# An antibody interface on a bacterial XRE family regulator

The surface that the antibody covers is mostly helical, with polar, charged and hydrophobic side chains exposed together and loops at its margins. It belongs to a bacterial XRE family transcriptional regulator, and the binder is an Fv with a heavy chain (HC) and a light chain (LC). All structures and changes in binding described here are predicted, not measured.

Target sequence: MLTGILTLEIWNMNKKEFTYILGQNIRQIRTKLGISQTELASRCGKDQQHIELIENGKTTCTSYTLFLICKALECSSDDLIPLTPDH

Starting design: VH: QVQLVESGPEMRKPGESLKISCKTSGYSLEDSFIAWVRQLPGKGLQWMGIIIPAIEVERYHPSVQGHVTMSTDSSLTTAYLQWSSLKASDTGIYYCARGDPLTPLGWEAESWGQGTLVTVSS VL: DIQLTQSPDSLAVSLGERATINCKSSQSLSRAGGILNNLAWYQHKSGQPPKLLFFWADTRVSGVSDRFSGSGSGTDFTLTIDNLQAEDVALYYCQHNRRYPLNFGQGTKLEIK

Residues are numbered sequentially along each chain, rather than by an antibody convention. Initially, the HC lies over target K16, E17, Y20, Q24 and R27, while the LC covers target Q28, I29, K32, L33 and D79. Each variant is built on, and compared with, the current lead, the best design up to that point.

## The helix around target Q28

HC P104I/W107Y with LC L36F/T59D leaves computed binding about level, and the starting design remains the lead. LC F36 extends its packing to target K32, with which LC D59 forms a salt bridge, and the HC I104 backbone hydrogen-bonds to target Q28. HC Y107 and I52, however, lose target Y20. Gains and losses may cancel.

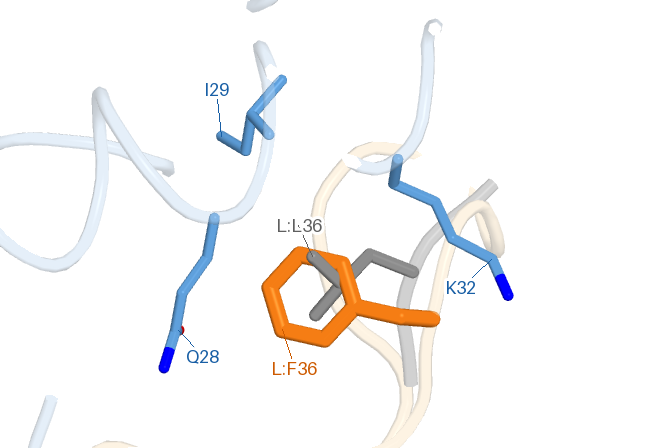
LC L36F beside target Q28, I29 and K32, with the old side chain gray, the new one orange and target residues blue. Each close-up shows one of several predicted models, with close polar atoms joined by dashes; the discussion ignores those that don't recur across predictions.

With HC A54R and LC R31K, the modelled interface improves, and both are carried forward. HC A54 only grazed target K16, whereas arginine packs on target Y20 and hydrogen-bonds to the target N56 backbone, despite the nearby positive charge of target K58. LC K31 gives up a hydrogen bond to target Q28, keeps those to N25 and the D79 backbone, and packs on I29. Either mutation could be responsible.

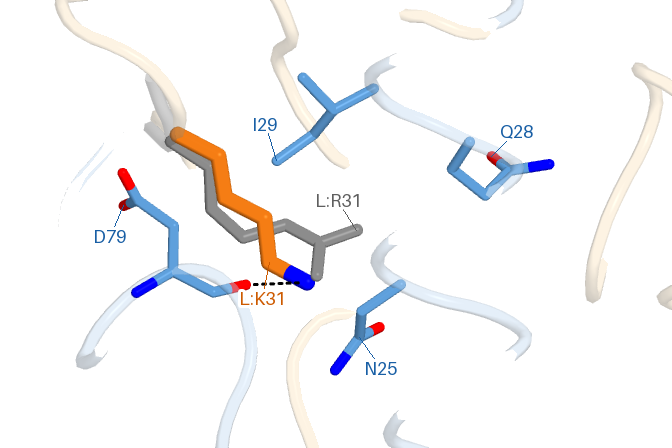
LC R31K among target N25, Q28, I29 and D79.

## CDR-H2 and the region of target E17

Combining HC R59E/W107L with LC R98E/Y100R is computed to be unfavorable. HC R59 formed a salt bridge with target E17 and a hydrogen bond to the target N12 backbone, and glutamate makes neither. HC L107 loses the tryptophan's packing on target Y20 and Q24. The binder shifts, and new contacts from LC E98 to target T7 and LC R100 to target E9 apparently fail to compensate.

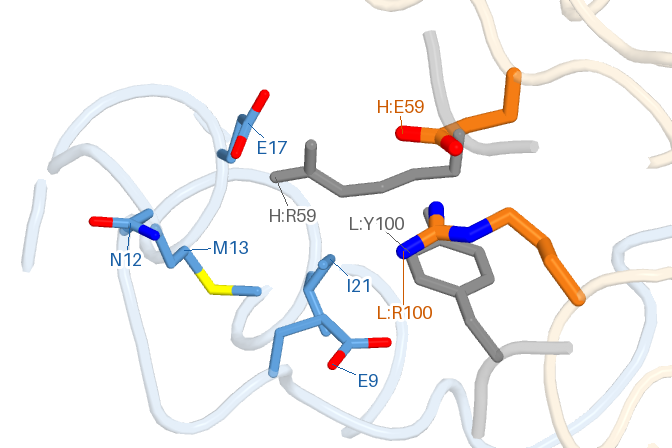
HC R59E and LC Y100R with target E9, N12, M13, E17 and I21.

Computed binding goes down sharply for HC I55V/R59E/P104N with LC S30D. HC V55 still packs on target K16, E17 and Y20, and HC N104 rests on target T31, while LC D30 finds no partner. The likeliest cost is HC E59, which replaces a salt bridge to target E17 with two neighboring negative charges.

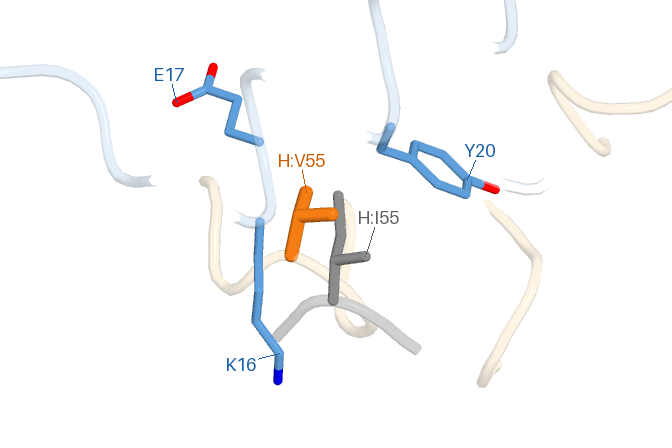
HC I55V against target K16, E17 and Y20.

The variant HC I52D/R59Q/L105G with LC A32V is less likely to bind, by the model. HC D52 loses the isoleucine's packing on target Y20. HC Q59 hydrogen-bonds to target E17 and the N12 backbone but cannot form a salt bridge. These losses seem to outweigh a backbone hydrogen bond from HC G105 to target Q28 and added packing of LC V32 on target C75.

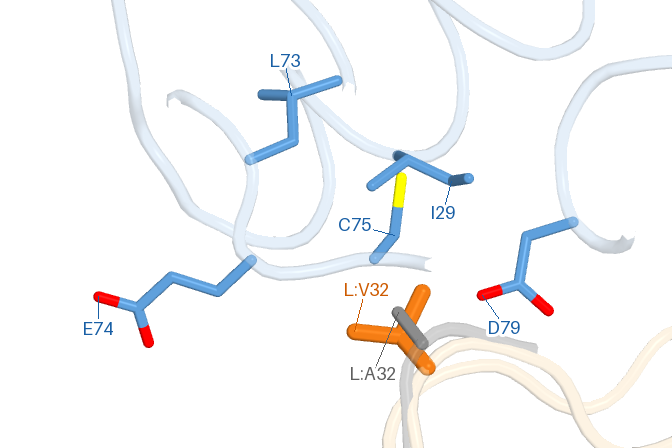
LC A32V with target I29, L73, E74, C75 and D79.

HC R59K alone makes little difference to the modelled interaction and is not retained. Lysine keeps the salt bridge to target E17 while dropping the hydrogen bond to the target N12 backbone, which suggests that the positive charge is the more important feature.

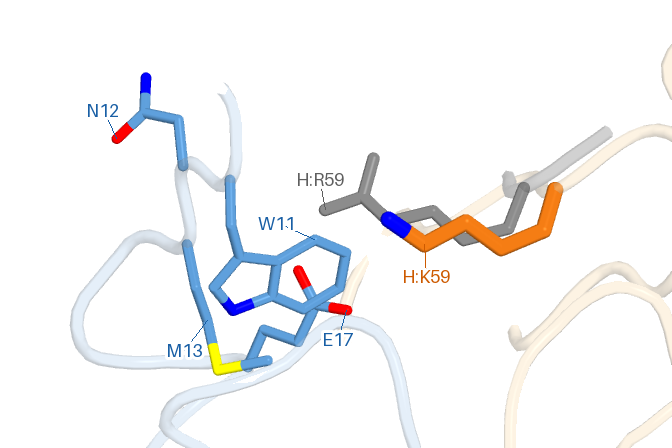
HC R59K near target W11, N12, M13 and E17.

Under HC R59T/L102Y/P104L with LC A32W, the modelled interface deteriorates severely. The binder cannot be placed reliably, so its new contacts are unknown. Threonine removes the charge facing target E17, and tryptophan may crowd the site where LC A32 meets target I29 and D79, but neither explanation is isolated.

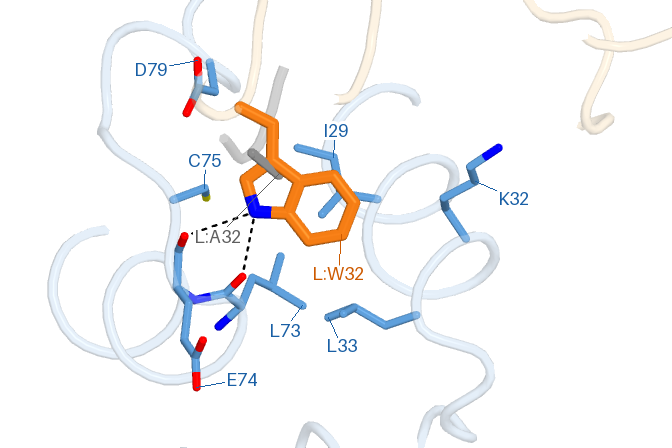
The site of LC A32W, with target I29, K32, L33, C75 and D79.

## CDR-H3 and its neighbors

For HC R54K/P101Y/G106A with LC Y100L, the modelled interaction gets weaker. HC K54 remains near target K58 but loses the arginine's contacts with target Y20 and N56, plausibly keeping the repulsion without the benefit. HC Y101 reaches target N56, although both it and HC W107 stop packing on target Q24. HC A106 and LC L100 make only glancing contact.

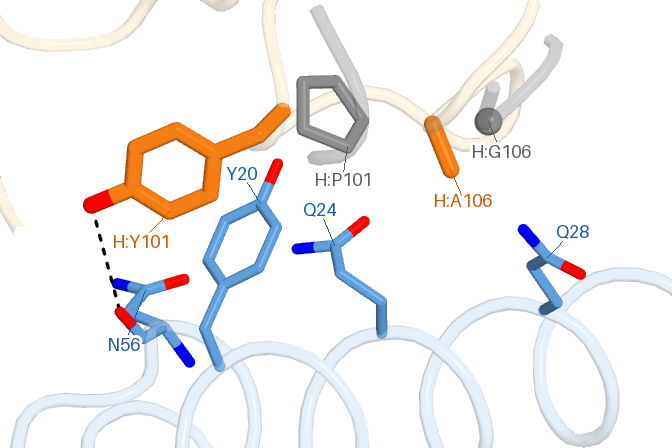
HC P101Y/G106A with target Y20, Q24, Q28 and N56.

The single mutation HC L102K raises computed binding and joins the lead. Leucine packed on target R27 and N56, and lysine keeps only R27. Elsewhere, LC D1 gains a backbone hydrogen bond to target D86, albeit between like-charged residues. The contacts do not readily explain the gain.

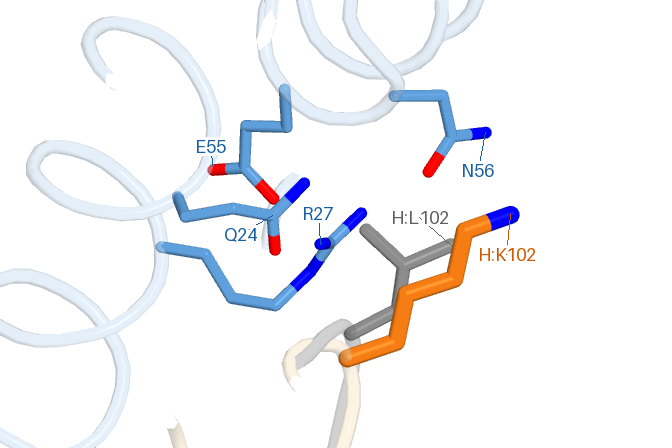
HC L102K near target Q24, R27, E55 and N56.

LC N38L is computed to be roughly neutral, so the lead is unchanged. The asparagine had no lasting contact, and leucine merely brushes target H87, consistent with a peripheral position.

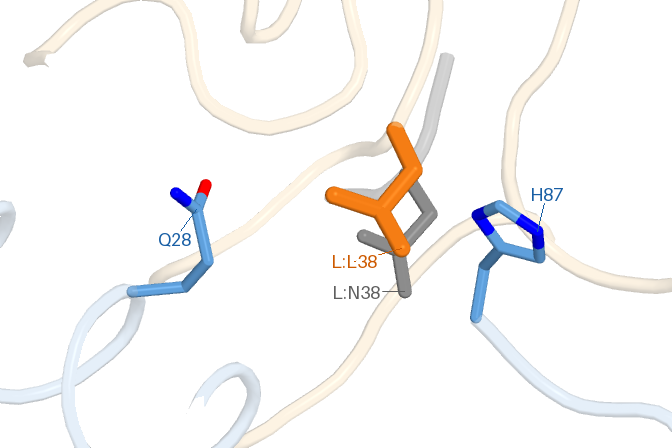
LC N38L with target Q28 and H87.

## CDR-L1 between target K32 and D79

Pairing HC R59F with LC K31R makes the design much less likely to bind, by the model. Phenylalanine packs on target E17 but offers neither charge nor hydrogen bonds. LC R31 keeps its hydrogen bond to target N25 and loses target I29 and D79. Both chains thus give up a hold on an acidic target residue, which may account for the size of the drop.

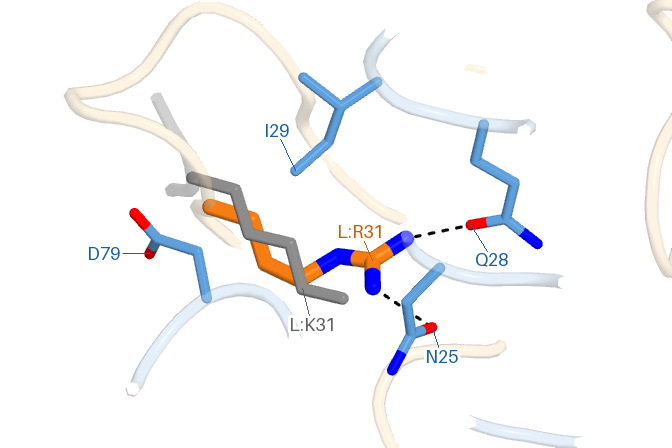
LC K31R among target N25, Q28, I29 and D79.

HC R59A/K102H with LC I35R/L36R is computed to be strongly unfavorable, and no dependable arrangement of the complex emerges. LC I35 and L36 had covered target Q28, I29, K32 and L33. Arginines would presumably suit this partly hydrophobic, positively charged patch poorly, and HC A59 cannot pair with target E17.

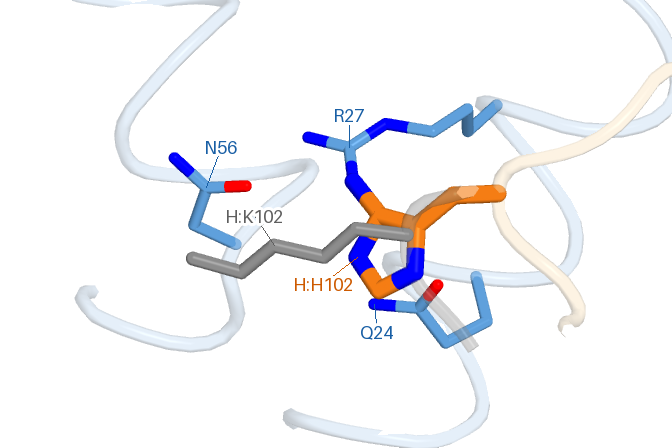
The site of HC K102H, with target Q24, R27 and N56.

The modelled interface deteriorates with HC P104Q and LC S30Y/I35E/R98Q. LC E35 keeps a backbone hydrogen bond to target K32, but forms no salt bridge and loses the packing on target K32 and L33. HC Q104 leaves target T31, LC Y30 and Q98 find no partners, and the binder shifts. Lost nonpolar contact is a plausible cause.

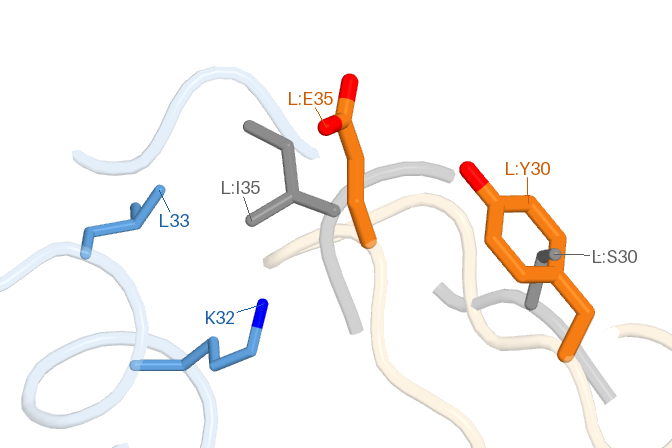
LC S30Y/I35E with target K32 and L33.

HC K102R with LC K31H/A32L/D58R brings a steep fall in computed binding. HC R102 still packs on target R27, but LC R58 abolishes the salt bridge to target K32. LC H31 holds target D79 while releasing N25 and I29, and LC L32 moves from target I29 to L33 and C75. Charge reversal and disturbed packing may both contribute.

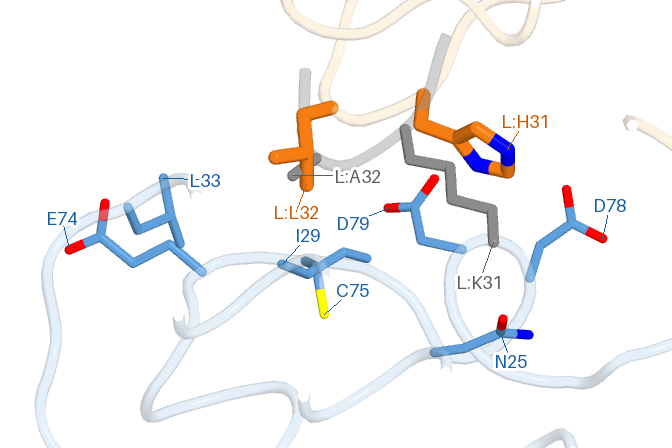
LC K31H/A32L with target N25, I29, L33, C75 and D79.

## The margins of the interface

With HC F33N and LC G33K/I35V/N38L, the modelled interaction gets stronger, and this variant becomes the lead. HC F33 had no stable contact, whereas asparagine hydrogen-bonds to target Y20 and packs against it. LC V35 preserves the packing on target K32 and L33, while LC K33 and L38 only skim target E74 and Q28, respectively. The new bond to Y20 is an attractive explanation, though it is not tested alone.

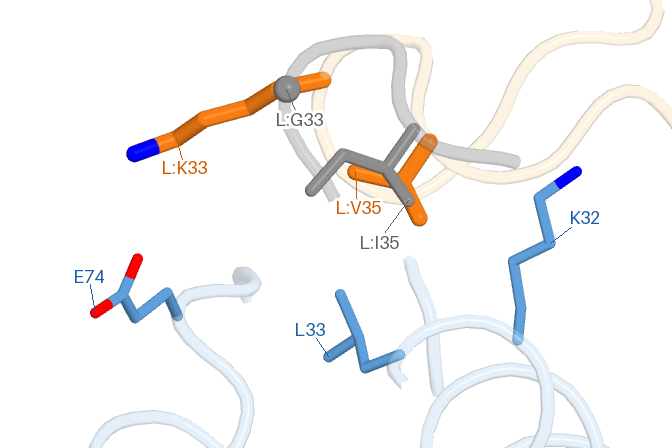
LC G33K/I35V with target K32, L33 and E74.

HC T103K with LC L29I/N97T/R98Y is more likely to bind, by the model, and all four mutations are kept. HC K103 grazes target T31, and the new LC residues make no steady contact, with position 97 losing a backbone hydrogen bond to target H87. The effect may be indirect, since HC P104 now packs on target R27 and Q28, although some HC packing on target Y20 and Q24 is lost.

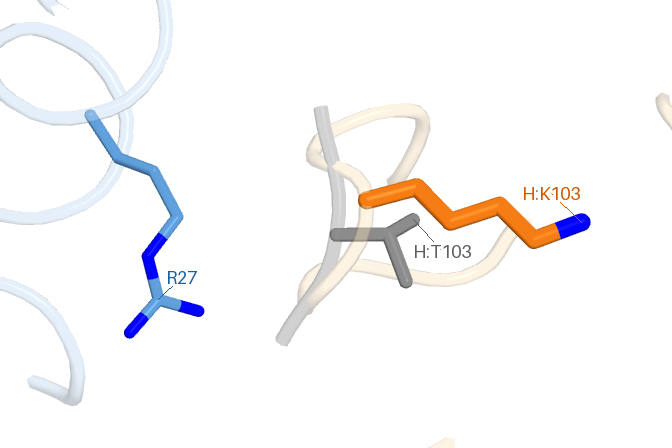
HC T103K near target R27.

Computed binding goes down markedly with HC P101L and LC L36G. Glycine removes the packing of LC L36 on target Q28, I29 and K32. HC L101 reaches target Y20 but loses the backbone hydrogen bond to Q24, and HC P104 comes away from target R27 and Q28. Both loops appear to loosen their grip on the helix.

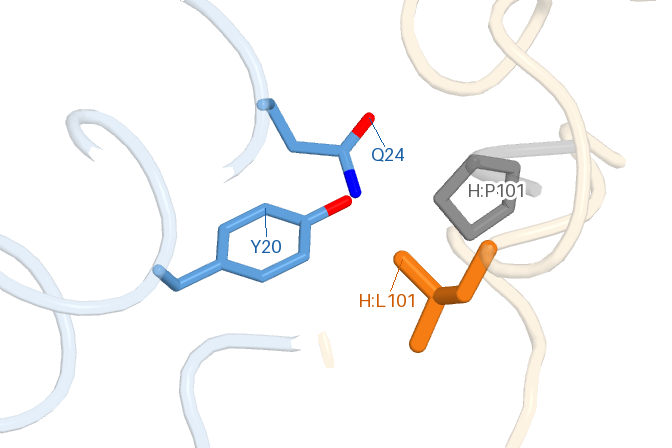
HC P101L with target Y20 and Q24.

LC K31R/T59R/R99G/Y100R leaves the modelled interaction much as it was and is not adopted. LC R100 gains a salt bridge to target E17 and hydrogen bonds to the target P85 and D86 backbone. In apparent exchange, LC R31 loses its hydrogen bonds to target N25 and D79, and LC G99 no longer packs on target T84. LC R59 contacts the like-charged target K32, whose salt bridge with LC D58 disappears.

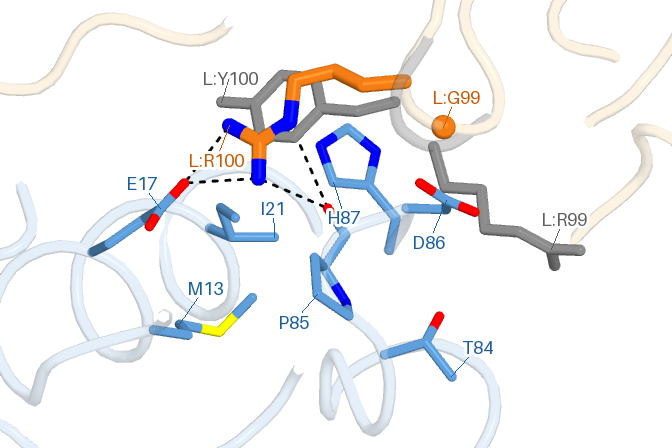
LC R99G/Y100R with target E17, I21, T84, P85, D86 and H87.

## The interface as a whole

The best design carries HC F33N/A54R/L102K/T103K and LC L29I/R31K/G33K/I35V/N38L/N97T/R98Y. Its interface is predicted with confidence, and by the model it is far more likely to bind than the starting design.

Final design: VH: QVQLVESGPEMRKPGESLKISCKTSGYSLEDSNIAWVRQLPGKGLQWMGIIIPRIEVERYHPSVQGHVTMSTDSSLTTAYLQWSSLKASDTGIYYCARGDPKKPLGWEAESWGQGTLVTVSS VL: DIQLTQSPDSLAVSLGERATINCKSSQSISKAKGVLNLLAWYQHKSGQPPKLLFFWADTRVSGVSDRFSGSGSGTDFTLTIDNLQAEDVALYYCQHTYRYPLNFGQGTKLEIK

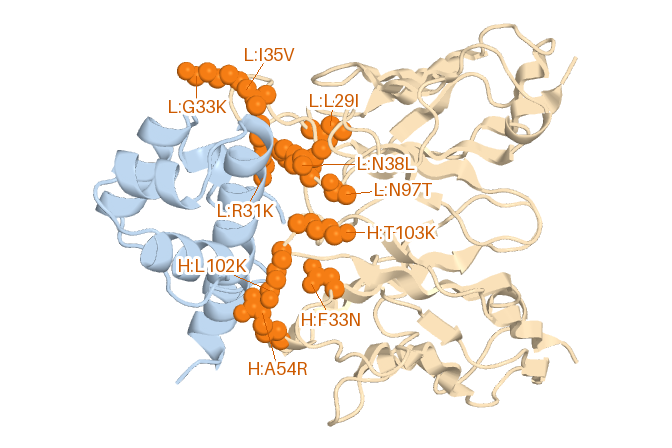
The final complex, with the target pale blue, the binder pale orange and side chains that differ from the start as orange spheres.

The predictions favor complementary charges on either side of the interface: arginine or lysine at HC 59 for target E17, and aspartate at LC 58 for target K32. Lysine at LC 31 links target N25 to the D79 backbone. Around target Y20, they favor nonpolar packing from HC I52, I55 and W107, supplemented by asparagine at HC 33 and arginine at HC 54. Along target Q24 to L33, the preferred pattern is proline at HC 101 and 104, a small residue at LC 32, hydrophobic side chains at LC 35 and 36, and tryptophan at LC 56. Lysine is also favored over leucine at HC 102, for reasons that remain unclear.

Most mutations are tested in groups, so these preferences are largely inferences. On that basis, the predictions argue against neutral or acidic residues at HC 59, a positive charge at LC 58, bulk at LC 32, and charged residues or glycine in place of the hydrophobic pair at LC 35 and 36.